# Editing a nanobody against a MazF family toxin

The target is the MazF family toxin component of a toxin-antitoxin system from Lactobacillaceae.

Target sequence: MKIENTDIVYAYVRFSDKSGGKSRPVLIFQMPGYPLIAYKITSRYDNKPDYLKRVFYEIKHWQEAGLRKKSWVDTAFKIDMNRLQIVSIFGQLHIEDVIGLRDFINQL

Starting nanobody, numbered sequentially rather than by an antibody scheme: QVQLQESGGGLVQPGGSLRLSCAASGDISSILFIGWYRQSPGKQRELVATISSSNYKYHVYSVKGRFTISRENAKNAWYLQMNSLKPEDTGVYYCHALDTRGRDSWGQGTQVTVSS

Backbone model:
């Protein structure tokens, strides 16, 4: 299974303390000059405190990317690729969201 | 990283057609998106159309139905077919690639002028 920058995947994410893990949707993403990493994707936004909402990027074209509901990229929740076991590929982030996310991250 | 070269620009009357070409060399397999952008005098460069490595095509609203992005795999080339051209389509058209490492590559641009 080949994974590329901008892919949205379902992956088992190992906890950093190595006590186990949890499967979730993640975005495989690489900013220029930085390593390829994964970001957590969540559909739970409204109940988050404002300081967390400020780092959530709203995916505008979530359906085209293979997500089942409105979703956000949690840009503070970065996951090293070595913590992932890829289960399946949902799709690829839409180009407007690739550009939008890159701009969002650069303004933080 | 890839290198891009545009061709096919020119002067055309309103209602006319042009086909722009973008030839790529270098690390072609690293391309995730190819896009066409345009820049009119005094304005910022704006997205026109893109095609993804999985062949998903996207056209901005102002050109949808008139412009068509396509690719020719055998030639490592991408095209923008521009029909029903209007004076507001005048500008420099740039080919753009976004690669697997998140890097941008730009061509030199090709002038499109739509005028009587």
């Amino acid at each position: 299974m080949k994974i590329e920058n901008t892919d949205i995947v379902y992956a088992y994410v190992r906890f950093s303390d190595k006590s186990g893990g949890k499967s979730r949707p993640v975005l495989i993403f690489q900013m220029p000059g930085y390593p390829l990493i994964a970001y957590k994707i969540t559909s739970r936004y409204d109940n988050k405190p404002d300081y967390l909402k400020r780092v959530f990027y709203e995916i505008k074209h979530w359906q085209e990317a293979g997500l089942r509901k409105k979703s956000w990229v949690d840009t503070a929740f970065k996951i090293d690729m070595n913590r992932l076991q890829i289960v399946s590929i949902f799709g690829q982030l839409h180009i407007e969201d690739v550009i939008g996310l890159r701009d969002f991250i650069n303004q933080l | 990283q890839v290198q891009l070269q545009e061709s096919g620009g020119g002067l055309v009357q309103p209602g006319g057609s042009l086909r722009l070409s973008c030839a790529a060399s270098g690390d072609i397999s690293s391309i995730l998106f190819i896009g066409w952008y345009r820049q009119s005098p005094g304005k910022q460069r704006e997205l026109v159309a893109t095609i993804s490595s999985s062949n998903y095509k996207y056209h901005v609203y102002s050109v949808k139905g008139r412009f068509t992005i396509s690719r020719e795999n055998a030639k490592n080339a991408w095209y923008l077919q521009m029909n029903s051209l209007k004076p507001e389509d005048t500008g420099v058209y740039y080919c753009h690639a976004l690669d697997t490492r998140g890097r941008d590559s730009w061509g030199q641009g090709t002038q499109v002028t739509v005028s009587s």

All structures and effects on binding described here are computed, not measured.

## Step 1

Problem: What do S54P in CDR2 and T100D in CDR3 do to the starting design?

Solution: Together they are expected to hurt greatly, so the start remains the current lead. Binder Ser54 hydrogen-bonds to target Gln92, and binder Thr100 makes a backbone hydrogen bond with target Asn5. Proline removes a hydroxyl and restricts the loop, while aspartate adds a charge. Either could be responsible, and the variant cannot be placed reliably on the target.

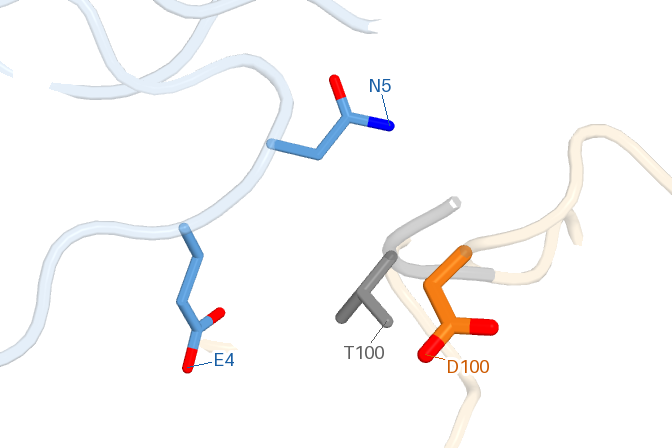
T100D beside target Glu4 and Asn5, with the old side chain gray, the new one orange and target residues blue. Dashes in these pictures mark polar contacts in a single prediction; the discussion ignores those that don't recur across predictions.

## Step 2

Problem: How does D104E, in CDR3, fare?

Solution: It is predicted to bind far worse and is dropped. Binder Asp104 forms a salt bridge with target Arg102. Glutamate keeps the charge, so its extra length may fit poorly in this particular loop, but the variant's pose is too uncertain to confirm that.

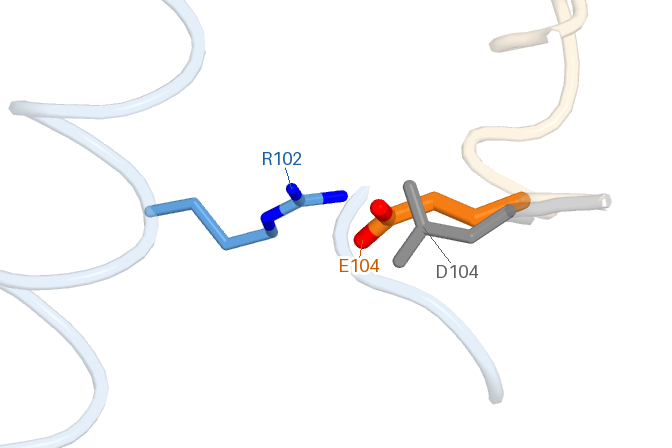
D104E overlaid on the earlier design's pose, with target Arg102.

## Step 3

Problem: What follows from two CDR2 edits, T50V and Y58R?

Solution: Predicted binding is much worse, and neither is kept. Binder Thr50 rests against target Ile95, while binder Tyr58 lies against target His94 and Glu96 and hydrogen-bonds to the latter. No dependable pose emerges for the variant. It loses two hydroxyls and an aromatic ring and gains a positive charge, effects this step cannot separate.

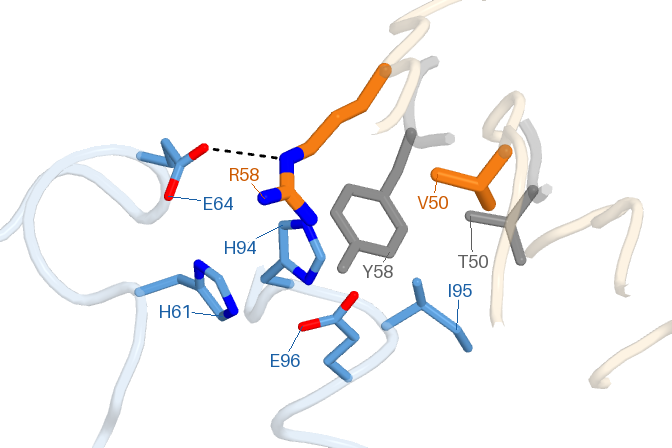
Y58R and T50V with target Glu64, His94, Ile95 and Glu96.

## Step 4

Problem: In CDR1, what is the effect of L32A with F33L?

Solution: The pair is expected to hurt severely and is discarded. Binder Leu32 contacts target Asn5, and binder Phe33 covers target Gln92, Ile95 and Val98. Both replacements are smaller and probably bury less surface, though the new contacts cannot be modelled with confidence.

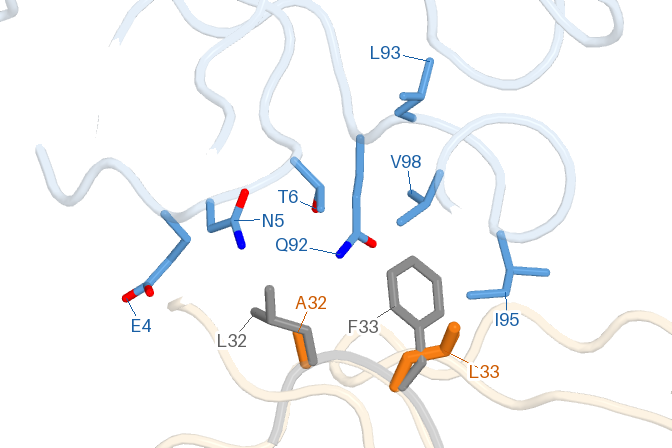
F33L and L32A superimposed on the earlier pose, with target Asn5, Gln92, Ile95 and Val98.

## Step 5

Problem: What happens with L32A alone?

Solution: This too is predicted to bind far worse, so Leu32 stays. The variant has no trustworthy pose, but alanine is probably too short to replace leucine against target Asn5. Since this edit does so much damage alone, the previous step says little about F33L.

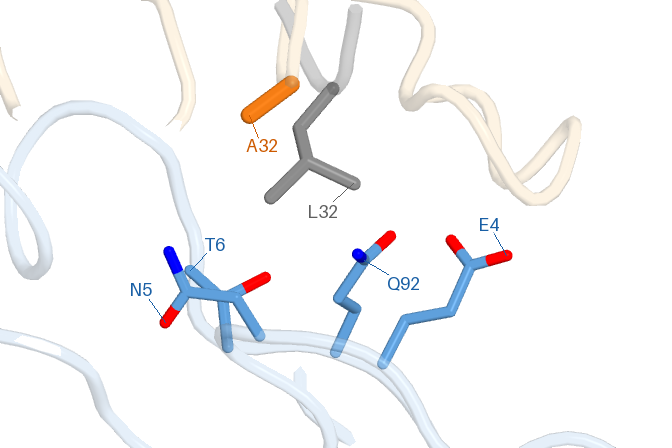
L32A near target Glu4, Asn5, Thr6 and Gln92.

## Step 6

Problem: How do S52D in CDR2 and D104N in CDR3 affect the current lead?

Solution: They are expected to hurt greatly and are set aside. Binder Ser52 only grazes target Gln92, and aspartate brings bulk and charge there. Neutral asparagine cannot keep the salt bridge from binder Asp104 to target Arg102. Both are plausible causes, and the variant's placement remains unresolved.

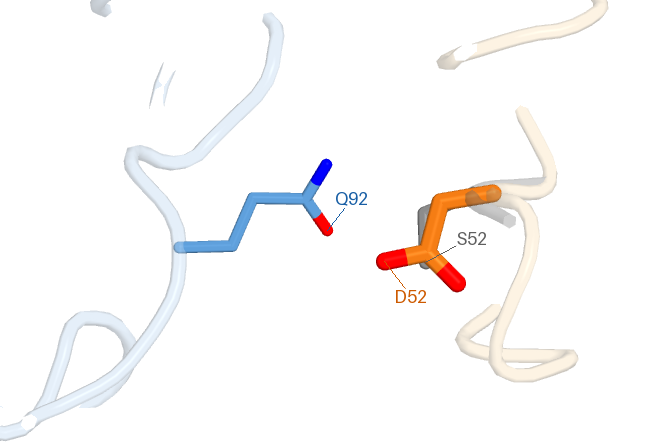
S52D laid over the earlier pose, next to target Gln92.

## Step 7

Problem: What comes of pairing T100G with G102P in CDR3?

Solution: The variant is predicted to bind worse, and the start still leads. Binder Thr100 has its backbone hydrogen bond with target Asn5, while binder Gly102 only brushes target Asn5, Gln30, Pro32 and Arg102. Loosening one position and stiffening another may reshape the loop, although there is no reliable pose to check.

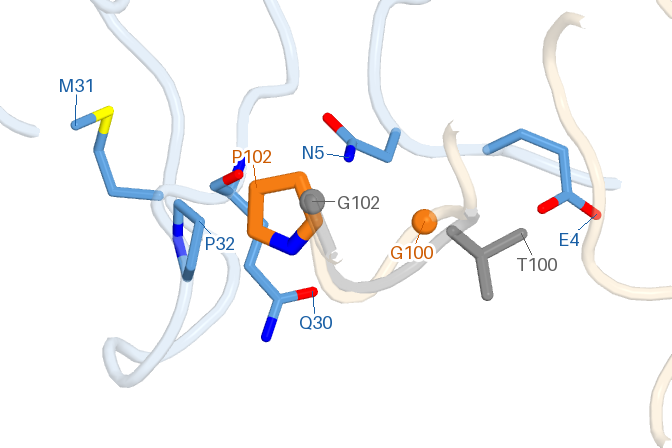
G102P and T100G overlaid on the earlier pose, with target Asn5, Gln30 and Pro32.

## Step 8

Problem: What does the single CDR3 edit G102L do?

Solution: It is expected to help greatly, and the variant becomes the current lead. Where glycine scarcely met the target, binder Leu102 packs against target Phe29 and Arg102 and makes a backbone hydrogen bond with that arginine. Leucine probably covers nonpolar surface that glycine left exposed.

The binder's CDR2 shifts too. Ser52 takes over from Ser54 in hydrogen-bonding to target Gln92, Tyr56 trades target His94 for Gln92, and Tyr58 loses its hydrogen bond to target Glu96.

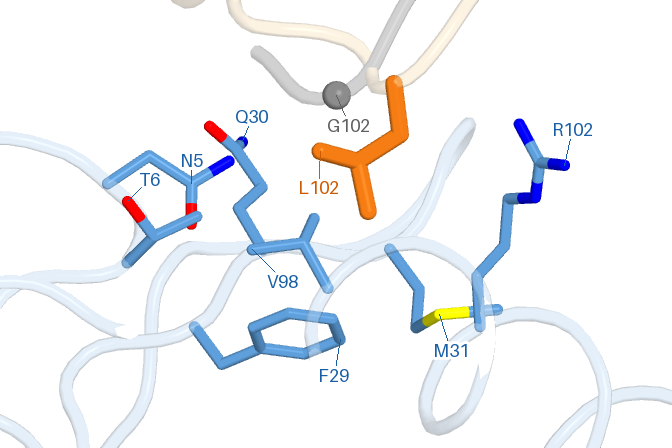
G102L among target Phe29, Gln30, Met31, Val98 and Arg102.

## Step 9

Problem: How does L102H compare at the same position?

Solution: It is predicted to bind much worse, so leucine is retained. Binder Leu102 sits against target Phe29 and Arg102, whereas the histidine variant finds no convincing pose. A rigid, more polar ring may suit this patch less well than an aliphatic chain.

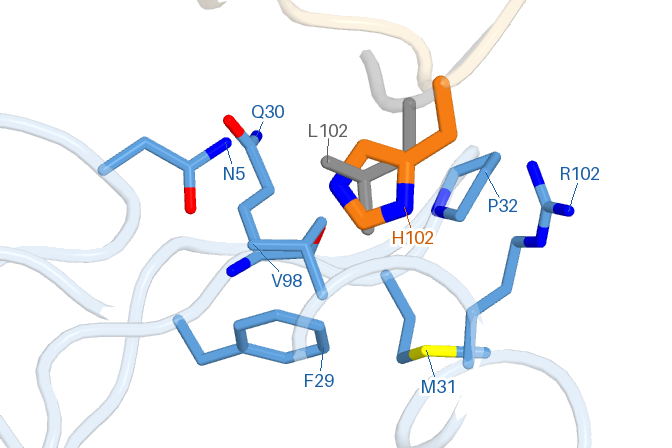
L102H with target Phe29, Pro32, Val98 and Arg102.

## Step 10

Problem: What is the result of F33S in CDR1?

Solution: It is expected to hurt severely, and Phe33 stays. That binder ring spans target Gln92, Ile95 and Val98. The variant's contacts are uncertain, but small, polar serine would presumably leave the two hydrophobic helix residues, Ile95 and Val98, poorly covered.

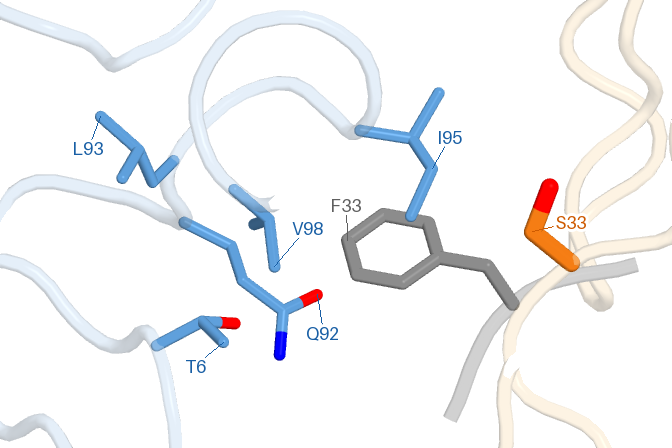
F33S facing target Gln92, Ile95 and Val98.

## Step 11

Problem: How does D104E fare in the current lead, which carries G102L?

Solution: Now it is predicted to bind better, and the edit is carried forward. Binder Glu104 keeps the salt bridge to target Arg102, and binder Leu102 gains contact with target Pro32. The same edit is strongly unfavorable in step 2, which suggests that Leu102 positions the loop so that the longer acid fits.

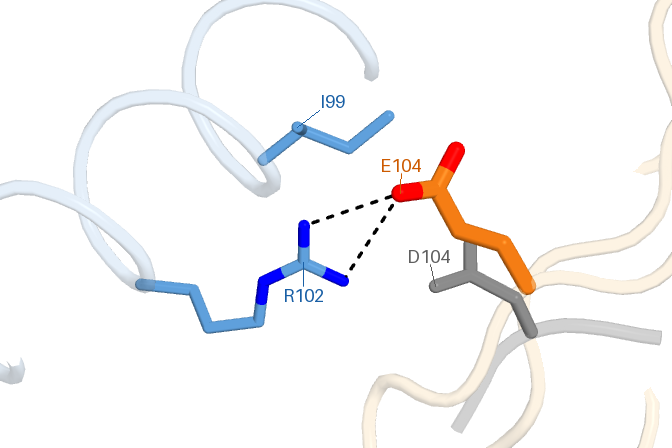
D104E beside target Ile99 and Arg102.

## Step 12

Problem: What does T50R do in CDR2?

Solution: Predicted binding is far worse, and Thr50 is kept. Both threonine and arginine contact target Ile95, so the contacts alone do not explain the loss. A long, charged side chain may be hard to accommodate beside this hydrophobic residue.

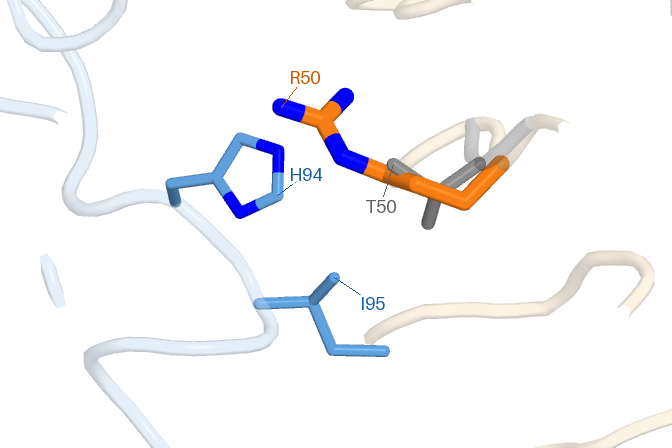
T50R next to target His94 and Ile95.

## Step 13

Problem: What is the effect of Y56I and Y58D, both in CDR2?

Solution: Predicted binding is about the same, and the current lead stands. Binder residue 56 only skims target Gln92 in either form. Binder Tyr58 lies against target Glu64 and His94. Asp58 keeps the histidine contact and adds a hydrogen bond to it, but puts a negative charge near Glu64. Binder Ser54 also loses a hydrogen bond to target Glu4. Gains and losses may cancel.

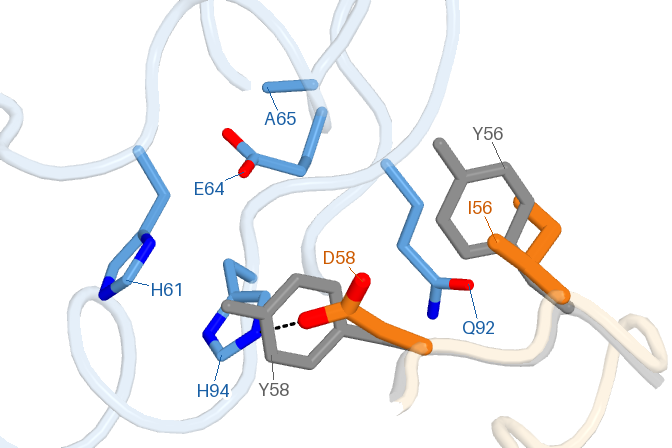
Y58D and Y56I with target Glu64, Gln92 and His94.

## Step 14

Problem: How do Y58F in CDR2 and L102F in CDR3 perform together?

Solution: They are expected to hurt greatly, and both are dropped. Binder Phe58 contacts target Glu64 and His94 as tyrosine does. Binder Phe102 keeps target Phe29, Arg102 and the backbone hydrogen bond, loses target Pro32, and reaches target Thr6, Met31 and Val98. These contacts offer no clear explanation. The larger ring at binder position 102 may fit awkwardly, but neither edit is tested alone.

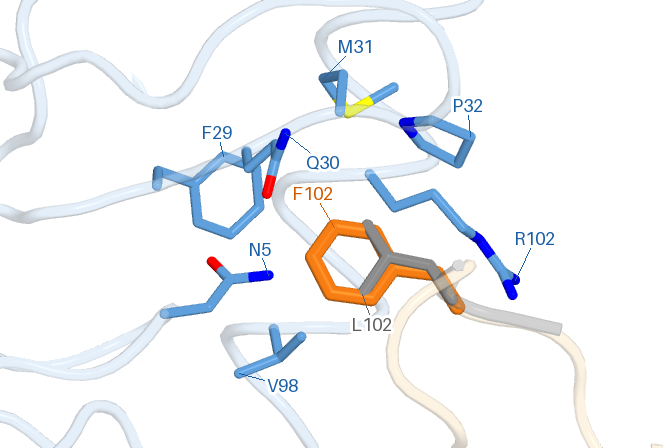
L102F among target Phe29, Met31, Pro32, Val98 and Arg102.

## Step 15

Problem: What happens with F33L in CDR1 and T100S in CDR3?

Solution: The variant is predicted to bind much worse and is not adopted. Binder Leu33 keeps target Ile95 but loses Gln92 and Val98, while binder framework residue Leu47 gains contact with Ile95. Binder residue 100 hardly meets target Asn5 before or after. Reduced coverage at position 33 seems the likelier cause, in line with F33S, though T100S may contribute.

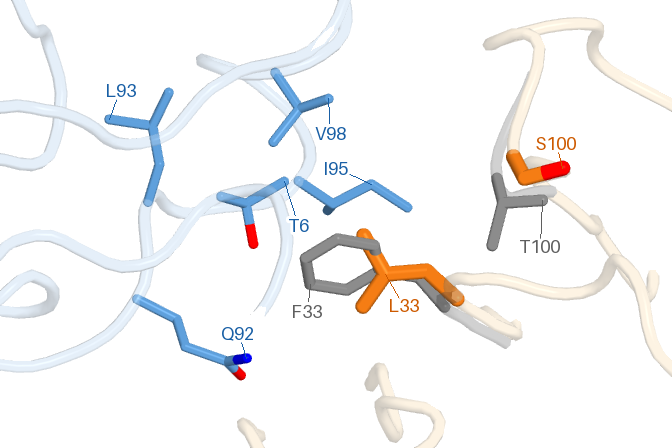
F33L and T100S with target Gln92, Ile95 and Val98.

## Step 16

Problem: What follows from Y58W in CDR2 and R101Q in CDR3?

Solution: The pair is expected to help, and both edits are kept. Binder Trp58 lies against target Glu64 and His94, like the tyrosine it replaces. Binder residue 101 stays in glancing contact with target Pro32 and Gly33. The unchanged partners leave the gain unexplained: it could come from the broader ring, the removed charge or both.

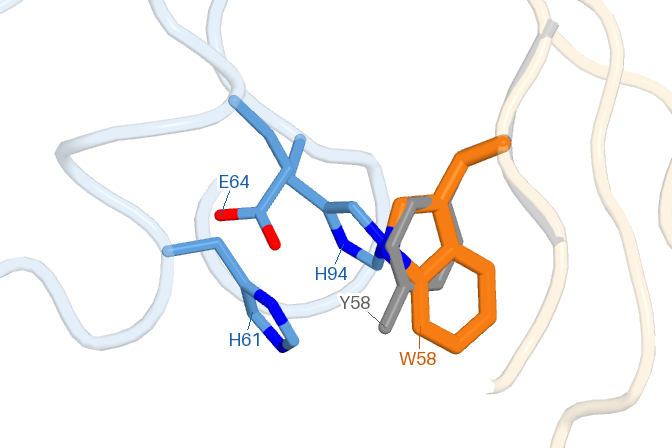
Y58W beside target His61, Glu64 and His94.

## The final design

The best design overall carries Y58W, R101Q, G102L and D104E. It is predicted to bind far better than the start, and its interface is modelled with confidence.

Final sequence: QVQLQESGGGLVQPGGSLRLSCAASGDISSILFIGWYRQSPGKQRELVATISSSNYKWHVYSVKGRFTISRENAKNAWYLQMNSLKPEDTGVYYCHALDTQLRESWGQGTQVTVSS

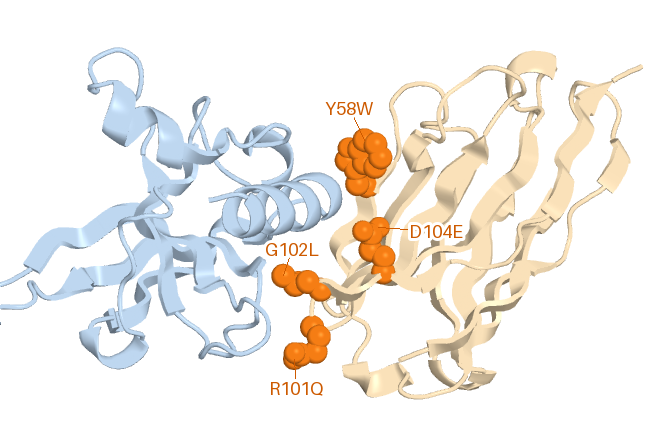
The whole final complex, with the target pale blue, the binder pale orange and side chains that differ from the start as orange spheres.

## What this target wants from a binder

The predictions favor close coverage of the target helix bearing Ile95, Val98 and Ile99, supplied by binder Phe33, Thr50 and Leu98. They support an aromatic ring at binder position 33 and compact threonine at 50, while Leu98 is untested.

The clearest predicted gain comes from leucine at binder position 102, against target Phe29, Pro32 and Arg102. With it in place, glutamate at binder position 104 is preferred for the salt bridge to target Arg102.

In CDR2, binder Ser52 and Ser54 hydrogen-bond to target Gln92 and Glu4 respectively. Binder positions 56 and 58 appear more tolerant, and Trp58, against target Glu64 and His94, is favored in combination with binder Gln101.

The predictions argue against binder serine at 33, arginine at 50, histidine at 102 and, at least in the starting design, alanine at 32. Leucine at 33, arginine at 58, phenylalanine at 102 and the loop prolines are also suspect, though each is tried only alongside another edit.